# Variants of a minibinder against fowlpox virus FPV008/FPV253

The target is the putative C-type lectin protein FPV008/FPV253 from Fowlpox virus.

Target sequence: MPILLKKQVSEVSCYAITVLGILCLILFTILVVVTCKWYYAFPYFSKVCPDEWIGYNSKCYYFTINETNWNDSKKLCDVMDSSLIRFDNIETLNFVSRYGKGSYWIDINQNRKIPGINFSLYYEQGVNDICLLFDTSNIIEMSCIFHERTICVKEDRYTHWYTEYMR

Starting binder sequence: PSEEERRRLREEARELAPRLREELAELRDEIPAEEDYIPWLERKIEEEGGGTPETRAFLEYRKAHLAYARRKFPRNQAQLAAARAV

In silico complex, binder last:
Amino acid sequence: MPILLKKQVSEVSCYAITVLGILCLILFTILVVVTCKWYYAFPYFSKVCPDEWIGYNSKCYYFTINETNWNDSKKLCDVMDSSLIRFDNIETLNFVSRYGKGSYWIDINQNRKIPGINFSLYYEQGVNDICLLFDTSNIIEMSCIFHERTICVKEDRYTHWYTEYMR
Amino acid sequence: PSEEERRRLREEARELAPRLREELAELRDEIPAEEDYIPWLERKIEEEGGGTPETRAFLEYRKAHLAYARRKFPRNQAQLAAARAV
Repeated sequence: MPILLKKQVSEVSCYAITVLGILCLILFTILVVVTCKWYYAFPYFSKVCPDEWIGYNSKCYYFTINETNWNDSKKLCDVMDSSLIRFDNIETLNFVSRYGKGSYWIDINQNRKIPGINFSLYYEQGVNDICLLFDTSNIIEMSCIFHERTICVKEDRYTHWYTEYMR
Repeated sequence: PSEEERRRLREEARELAPRLREELAELRDEIPAEEDYIPWLERKIEEEGGGTPETRAFLEYRKAHLAYARRKFPRNQAQLAAARAV
């Protein structure tokens, strides 16, 4: 090969290698970004609820064995990043009636109503320390000092992830 | 059972017994009060031609409360007896 032709081929090869190198870096960067985005965008859950929690209808329920007063029941659920059970619908009531046996402390919405349950009247006393408990299939008022079991509720991991990232 | 477990059980019983006595005292007052009130409320509803759906639901609420109290009382008595035996 003539020296002049060898120099021209060398210059073209250098530009080709440089362009190819830049394209490879771009493609590798795109691949890394897509792979990382895909890996972190898809949640990997072995379970949607923690061990010893019962999964039902996109929520996790924890039924305690030990009995406590209402305030300590609420604190117990707070410590577990959960809340004391509320009967927001009849389906939740029916679930607890079938699965839970006995009496449990409950919380109530600000409106003091439970949808799908026909309360005619709340028993009102002049005492400030009246709390609600679920007993068998009924909701009754009792002194908050009584010791009863607790049901803690939180969103399952999939529902929590979905509301956090997909809304 | 280990000595550590026995000590833990005794401490738990010492804390539990006063609470059980307080609950039993409240139930001892509530049960007779409901047992007297419910028959009166039933008569009042009957005198009003069976009452309204709201008054009948209130009667059922009071009955549910009495039923709970009647179950809770002997359970608390048994728990207190067990706590004293530790």

Every structure and outcome described here is a computed prediction, and none has been measured.

1. If the binder is edited by changing Glu30 to Leu, in its first helix, it is predicted to bind more strongly. The glutamate only grazes the target's Met142, whereas leucine settles against it, and a hydrophobic side chain is probably the better partner for methionine. The binder's His65 also gains a hydrogen bond to the backbone of target Glu141, and its Lys72 a salt bridge to target Glu67. This variant becomes the parent sequence.

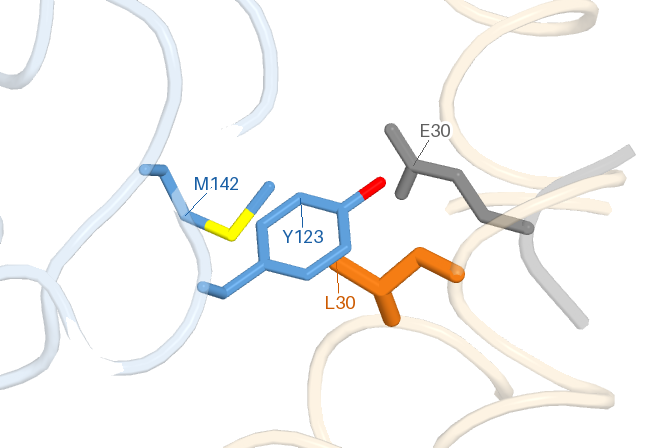
Binder Glu30 to Leu, with the old side chain in gray, the new one in orange, and target Tyr123 and Met142 in blue. Dashes in these pictures mark polar contacts in a single prediction; the discussion ignores those that don't recur across predictions.

2. With Tyr68 to Arg, in the second helix, the binder is expected to bind far less tightly. The tyrosine lies across the target's Leu133, Asp135, Ile140, Met142 and Glu148, and hydrogen bonds to the last of these. The arginine variant cannot be placed reliably, so I can only infer that a flexible, charged chain is a poor substitute for a ring on this partly hydrophobic surface.

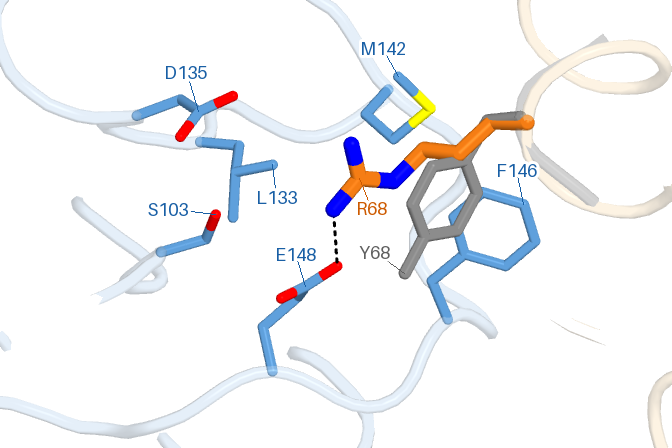
Binder Tyr68 to Arg, with the old binder laid onto the new pose, beside target Leu133, Asp135, Met142 and Glu148.

3. Once His65 to Leu, Arg71 to Thr and Gln79 to Asn are made in the second helix, the modelled interaction is severely undermined. In the parent sequence, His65 meets the target's Met142 and Glu141 backbone, Arg71 pairs with target Asp135, and Gln79 just brushes target Glu67. The variant has no dependable bound arrangement. Losing the salt bridge to Asp135 may matter, but this trial cannot separate the edits.

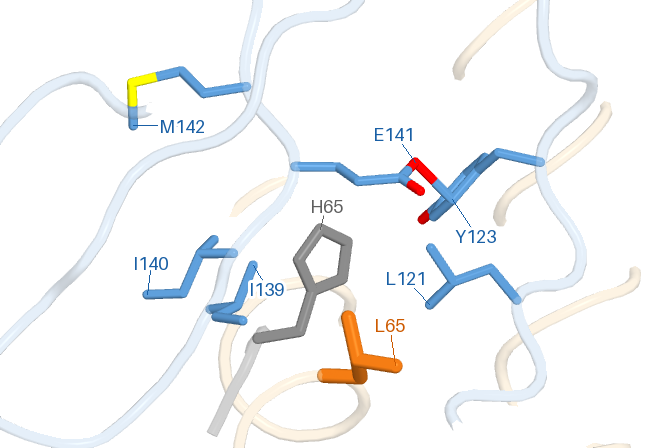
Binder His65 to Leu, with target residues including Ile140, Glu141 and Met142.

4. Introduced into the parent sequence, Leu30 to Val and Arg75 to Ser, one in each helix, produce a loss in predicted binding. Valine no longer holds contact with the target's Met142, and serine gives up the salt bridge to target Glu67. Both replacements look too short for their partners, though either could account for the loss, and contacts also shift around the target's Phe119 and Tyr122. Leu30 and Arg75 stay.

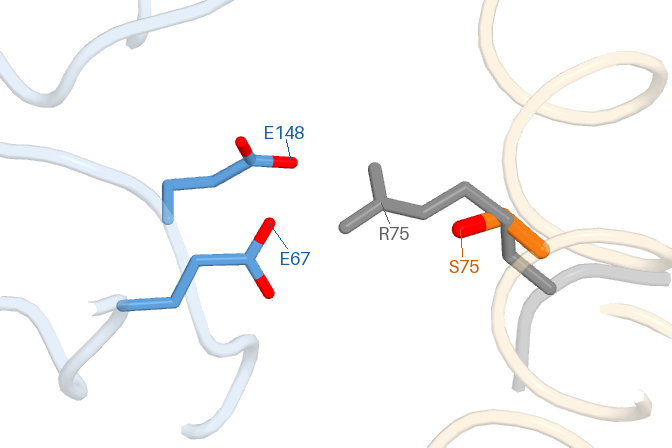
Binder Arg75 to Ser, with target Glu67 and Glu148.

5. The way I see it, the combination of Glu23 to Arg, Tyr61 to Arg and Arg75 to Ala is a large loss for predicted binding. Glu23, in the first helix, rests on the target's Phe146 and hydrogen bonds to its His147. In the second helix, Tyr61 engages target Ile140 and Glu141, while Arg75 pairs with target Glu67. No trustworthy pose emerges with all of these disturbed, and no single edit can take the blame.

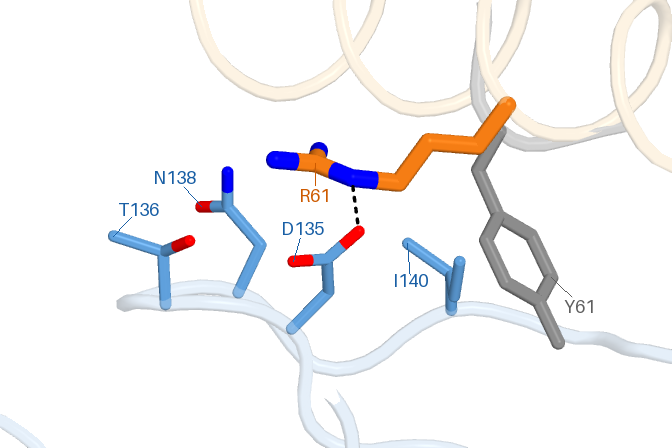
Binder Tyr61 to Arg, with the old binder laid onto the new pose, beside target Asp135, Thr136, Asn138 and Ile140.

6. If the binder is edited by Glu26 to Val and Phe58 to Glu, it is predicted to bind more strongly. In the first helix, valine keeps the contact with the target's Phe146, and plausibly suits that ring better than a carboxylate does. In the second, Glu58 lies against target Tyr122 as the phenylalanine did, and adds a hydrogen bond through its own backbone. Either edit could be responsible, and both enter the parent sequence.

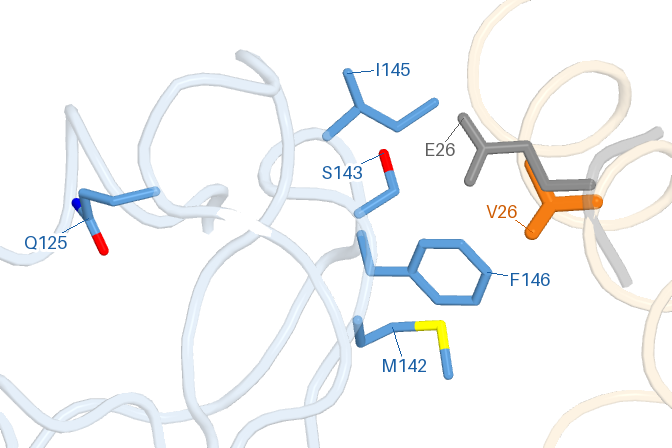
Binder Glu26 to Val, with target residues including Met142, Ile145 and Phe146.

7. With Ala57 to Tyr and Arg75 to Tyr, both in the second helix, the binder is expected to bind about as tightly. Ala57 scarcely reaches the target's Tyr122, while Tyr57 leans on its Phe119. Tyr75 replaces the salt bridge to target Glu67 with a hydrogen bond and packing. Binder Glu58 and Tyr61 lose their packing against target Tyr122, however, so gains and losses may cancel. Neither edit is kept.

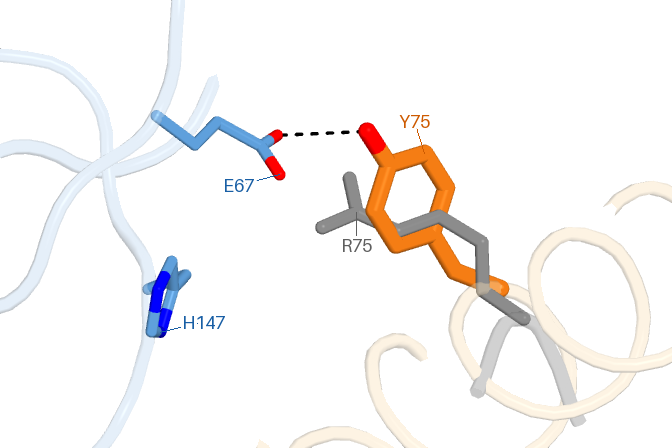
Binder Arg75 to Tyr, with target Glu67 and His147.

8. Once Arg62 to His is made in the second helix, the computed interaction is preserved much as in the parent sequence. The arginine has no lasting partner, whereas histidine sits against the target's Tyr122 and Tyr123. Other contacts form around those rings, but binder Tyr61 slips off target Tyr122 and binder His65 off target Met142. This looks like a redistribution of contacts, and the parent sequence stands.

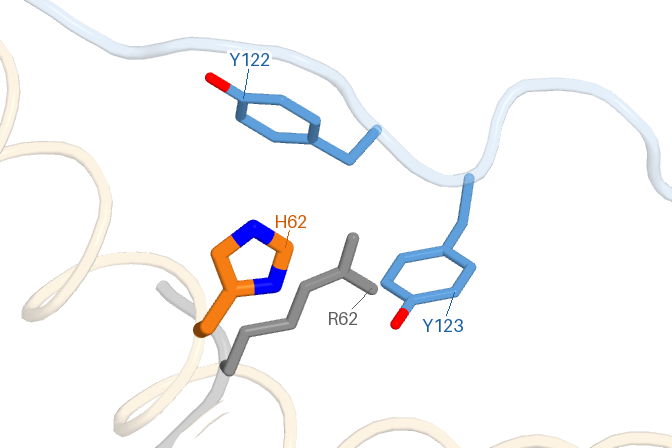
Binder Arg62 to His, with target Tyr122 and Tyr123.

9. Introduced together, His65 to Leu and Tyr68 to Arg produce a large loss in predicted binding. Arg68 forms salt bridges with the target's Asp135 and Glu148, hydrogen bonds to its Ser103 and still touches its Leu133, but lacks the tyrosine's packing on Ile140 and Met142. Leu65 only skims those two target residues and loses the bond to the Glu141 backbone. The new polar contacts apparently cannot make up for the hydrophobic surface left uncovered.

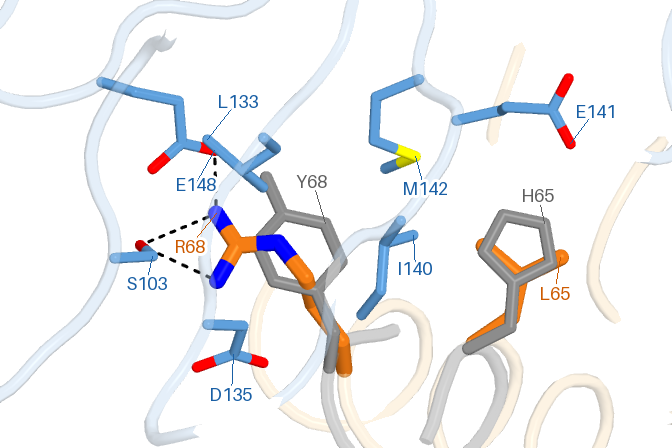
Binder Tyr68 to Arg and His65 to Leu, with target residues including Asp135, Ile140, Met142 and Glu148.

10. As I read it, pairing Glu23 to Leu with Tyr68 to Phe is a large loss for modelled binding. Leu23 rests on the target's Ile145 and Phe146 but cannot hydrogen bond to its His147 backbone. Phe68 retains the tyrosine's packing but has no hydroxyl to offer target Glu148. I suspect that one or both hydrogen bonds matter, although binder Arg19 and Tyr61 also lose some packing.

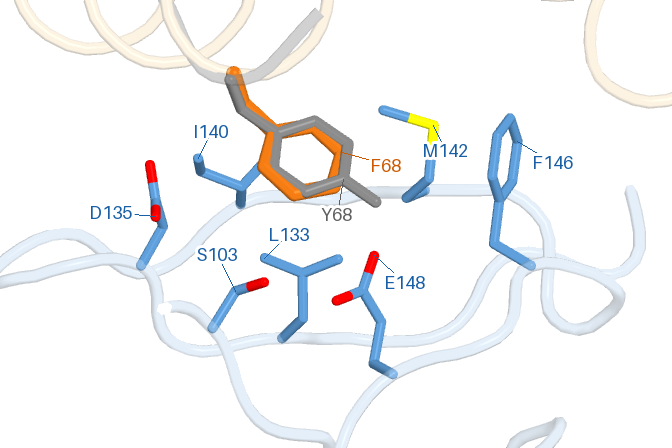
Binder Tyr68 to Phe, with target residues including Leu133, Ile140, Met142 and Glu148.

11. If the current parent sequence is edited by Tyr68 to Arg alone, it is predicted to bind far less strongly. Arginine again pairs with the target's Asp135 and Glu148, and here touches its Met142, but leaves its Leu133 and Ile140. The neighbouring binder residues Ala64 and His65 lose packing too. This edit is enough by itself to do the damage, which suggests that the site needs a broad ring more than a complementary charge.

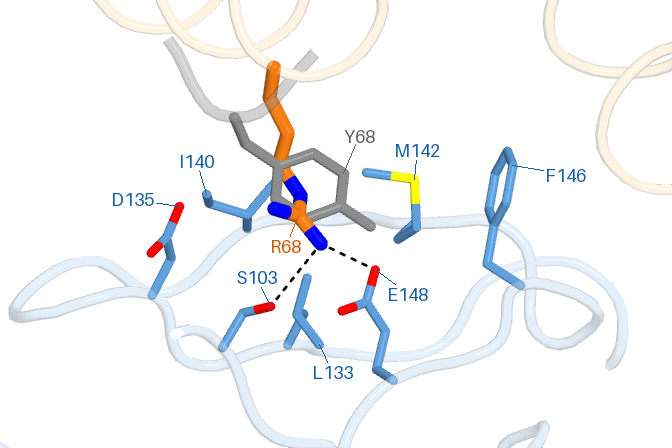
Binder Tyr68 to Arg, with target residues including Ser103, Asp135, Met142 and Glu148.

12. With His65 to Leu alone, the binder is expected to bind about as tightly. Leucine stays on the target's Ile140 while giving up its Met142 and the hydrogen bond to its Glu141 backbone, and binder Tyr61 gains packing against Glu141. The histidine thus seems dispensable, which points suspicion toward the other edits in trial 3, though the parent sequence differed there. The edit is not adopted here.

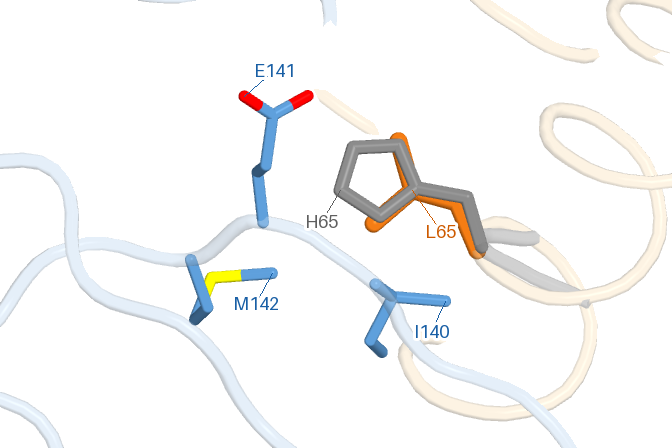
Binder His65 to Leu, with target Ile140, Glu141 and Met142.

13. Once Arg62 to His, His65 to Leu and Arg84 to Glu are made in the second helix, the predicted interaction is essentially preserved. His62 picks up the target's Tyr122, Leu65 keeps only its Ile140, and binder position 84 has no stable contact with either side chain. Binder Ala57 and Glu58 add contacts to target Tyr122 and Leu121 respectively, with no evident net benefit. The parent sequence is unchanged.

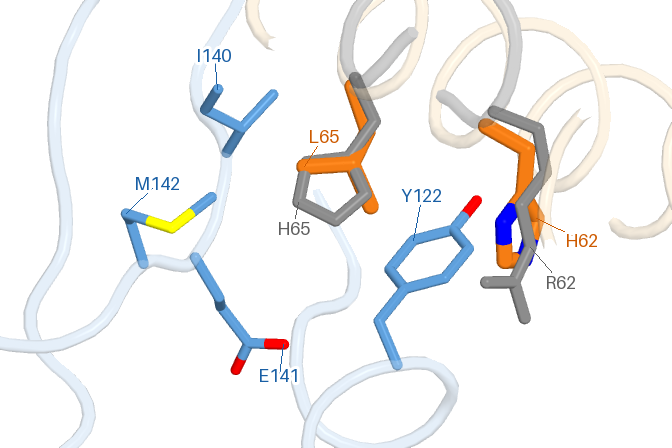
Binder His65 to Leu and Arg62 to His, with target Tyr122, Ile140, Glu141 and Met142.

14. Introduced into the parent sequence, Tyr61 to Arg produces no net change in computed binding. The tyrosine contacts the target's Tyr122 and Ile140 and hydrogen bonds to its Glu141. Arginine instead lies against target Phe119 and bonds to the backbone of target Asn118, so that loop may offer a comparable foothold. The edit is set aside, but it seems unlikely to explain trial 5 by itself.

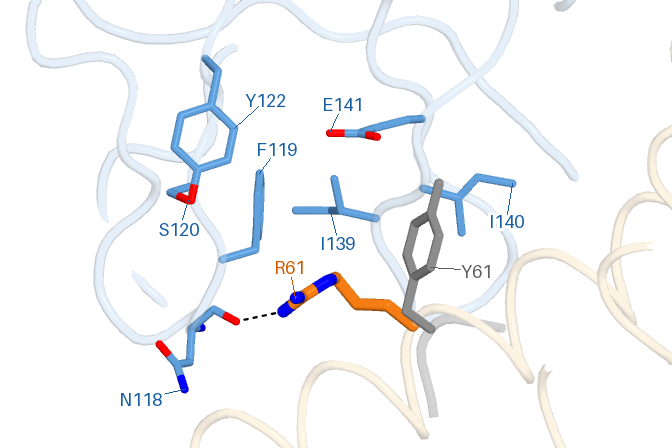
Binder Tyr61 to Arg, with target residues including Asn118, Phe119, Tyr122 and Glu141.

15. The way I see it, combining Arg62 to His, His65 to Leu and Pro74 to Ala is a slight gain for predicted binding. Unlike the arginine, His62 both touches and hydrogen bonds to the target's Tyr122, which also gains a bond from binder Glu58. Leu65 again holds target Ile140. Binder position 74 has no steady partner before or after, but removing a proline may favor the second helix. Trial 13 does not isolate that effect, since it also changes position 84. All three edits are carried forward.

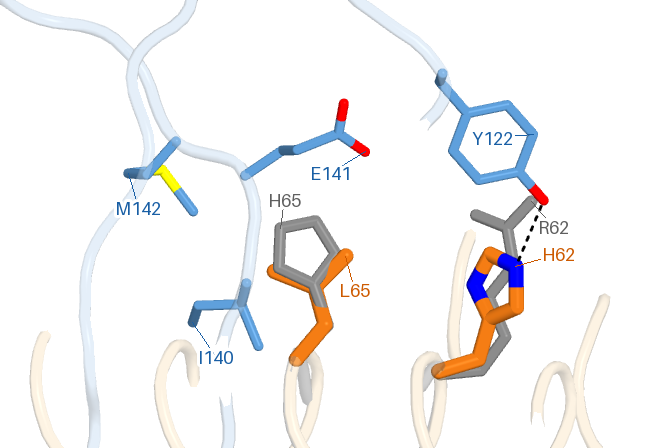
Binder His65 to Leu and Arg62 to His, beside target Tyr122, Ile140, Glu141 and Met142.

16. If the binder is edited by Glu22 to Tyr, Glu23 to Met and Arg75 to His, it is predicted to bind less strongly. In the first helix, Tyr22 keeps the contact with the target's Ile145, while Met23 lies on its Phe146 and His147 without the glutamate's bond to the backbone. His75 trades the salt bridge to target Glu67 for a hydrogen bond. Those polar losses are plausible causes, though the edits cannot be separated, and none is kept.

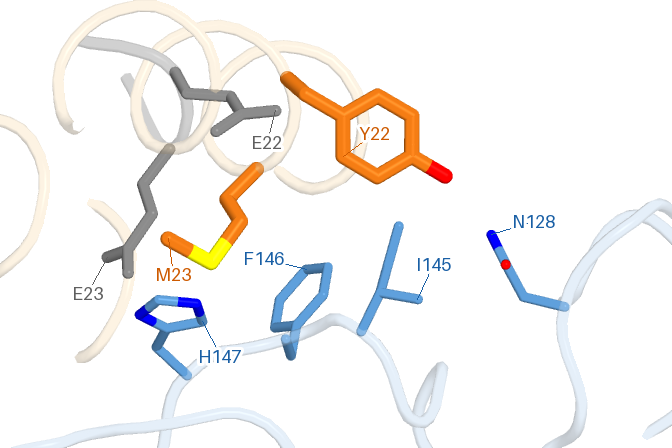
Binder Glu23 to Met and Glu22 to Tyr, with target Asn128, Ile145, Phe146 and His147.

The best design overall comes from trial 15 and carries Glu26 to Val, Glu30 to Leu, Phe58 to Glu, Arg62 to His, His65 to Leu and Pro74 to Ala. It is predicted to bind far better than the starting binder, and its interface is modelled with confidence.

Final binder sequence: PSEEERRRLREEARELAPRLREELAVLRDLIPAEEDYIPWLERKIEEEGGGTPETRAELEYHKALLAYARRKFARNQAQLAAARAV

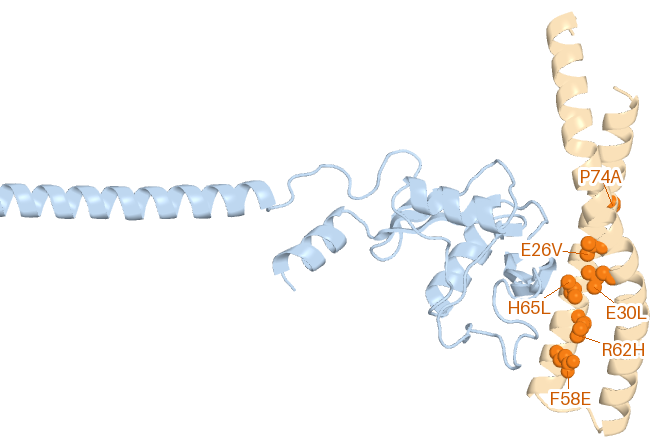
The whole final complex, with the target in pale blue, the binder in pale orange and the side chains that differ from the start as orange spheres.

The predictions favor a binder that covers the target's hydrophobic strand residues Leu133, Ile140 and Met142 while satisfying the polar groups around them. The clearest preference is for tyrosine at binder position 68, with its ring on that patch and its hydroxyl at target Glu148. Along the first helix, they favor leucine at position 30 to reach target Met142, and accommodate Val26 and Leu27 against target Phe146. Binder Glu23 is worth keeping for its bond to the target's His147 backbone: every variant replacing it fares worse, although each includes other edits.

The favored design also pairs binder Arg71, Lys72 and Arg75 with target Asp135, Glu148 and Glu67 respectively, though tyrosine at position 75 is tolerated in one combination. There is more freedom near the target's Phe119 and Tyr122, where binder Glu58 and His62 supply hydrogen bonds and position 61 accepts tyrosine or arginine. Binder position 65 likewise takes histidine or leucine against target Ile140. The predictions argue against arginine at position 68, against shortening positions 30 and 75 together, and against removing the hydrogen bonding groups at 23 and 68 together, even when those two side chains still pack against the target.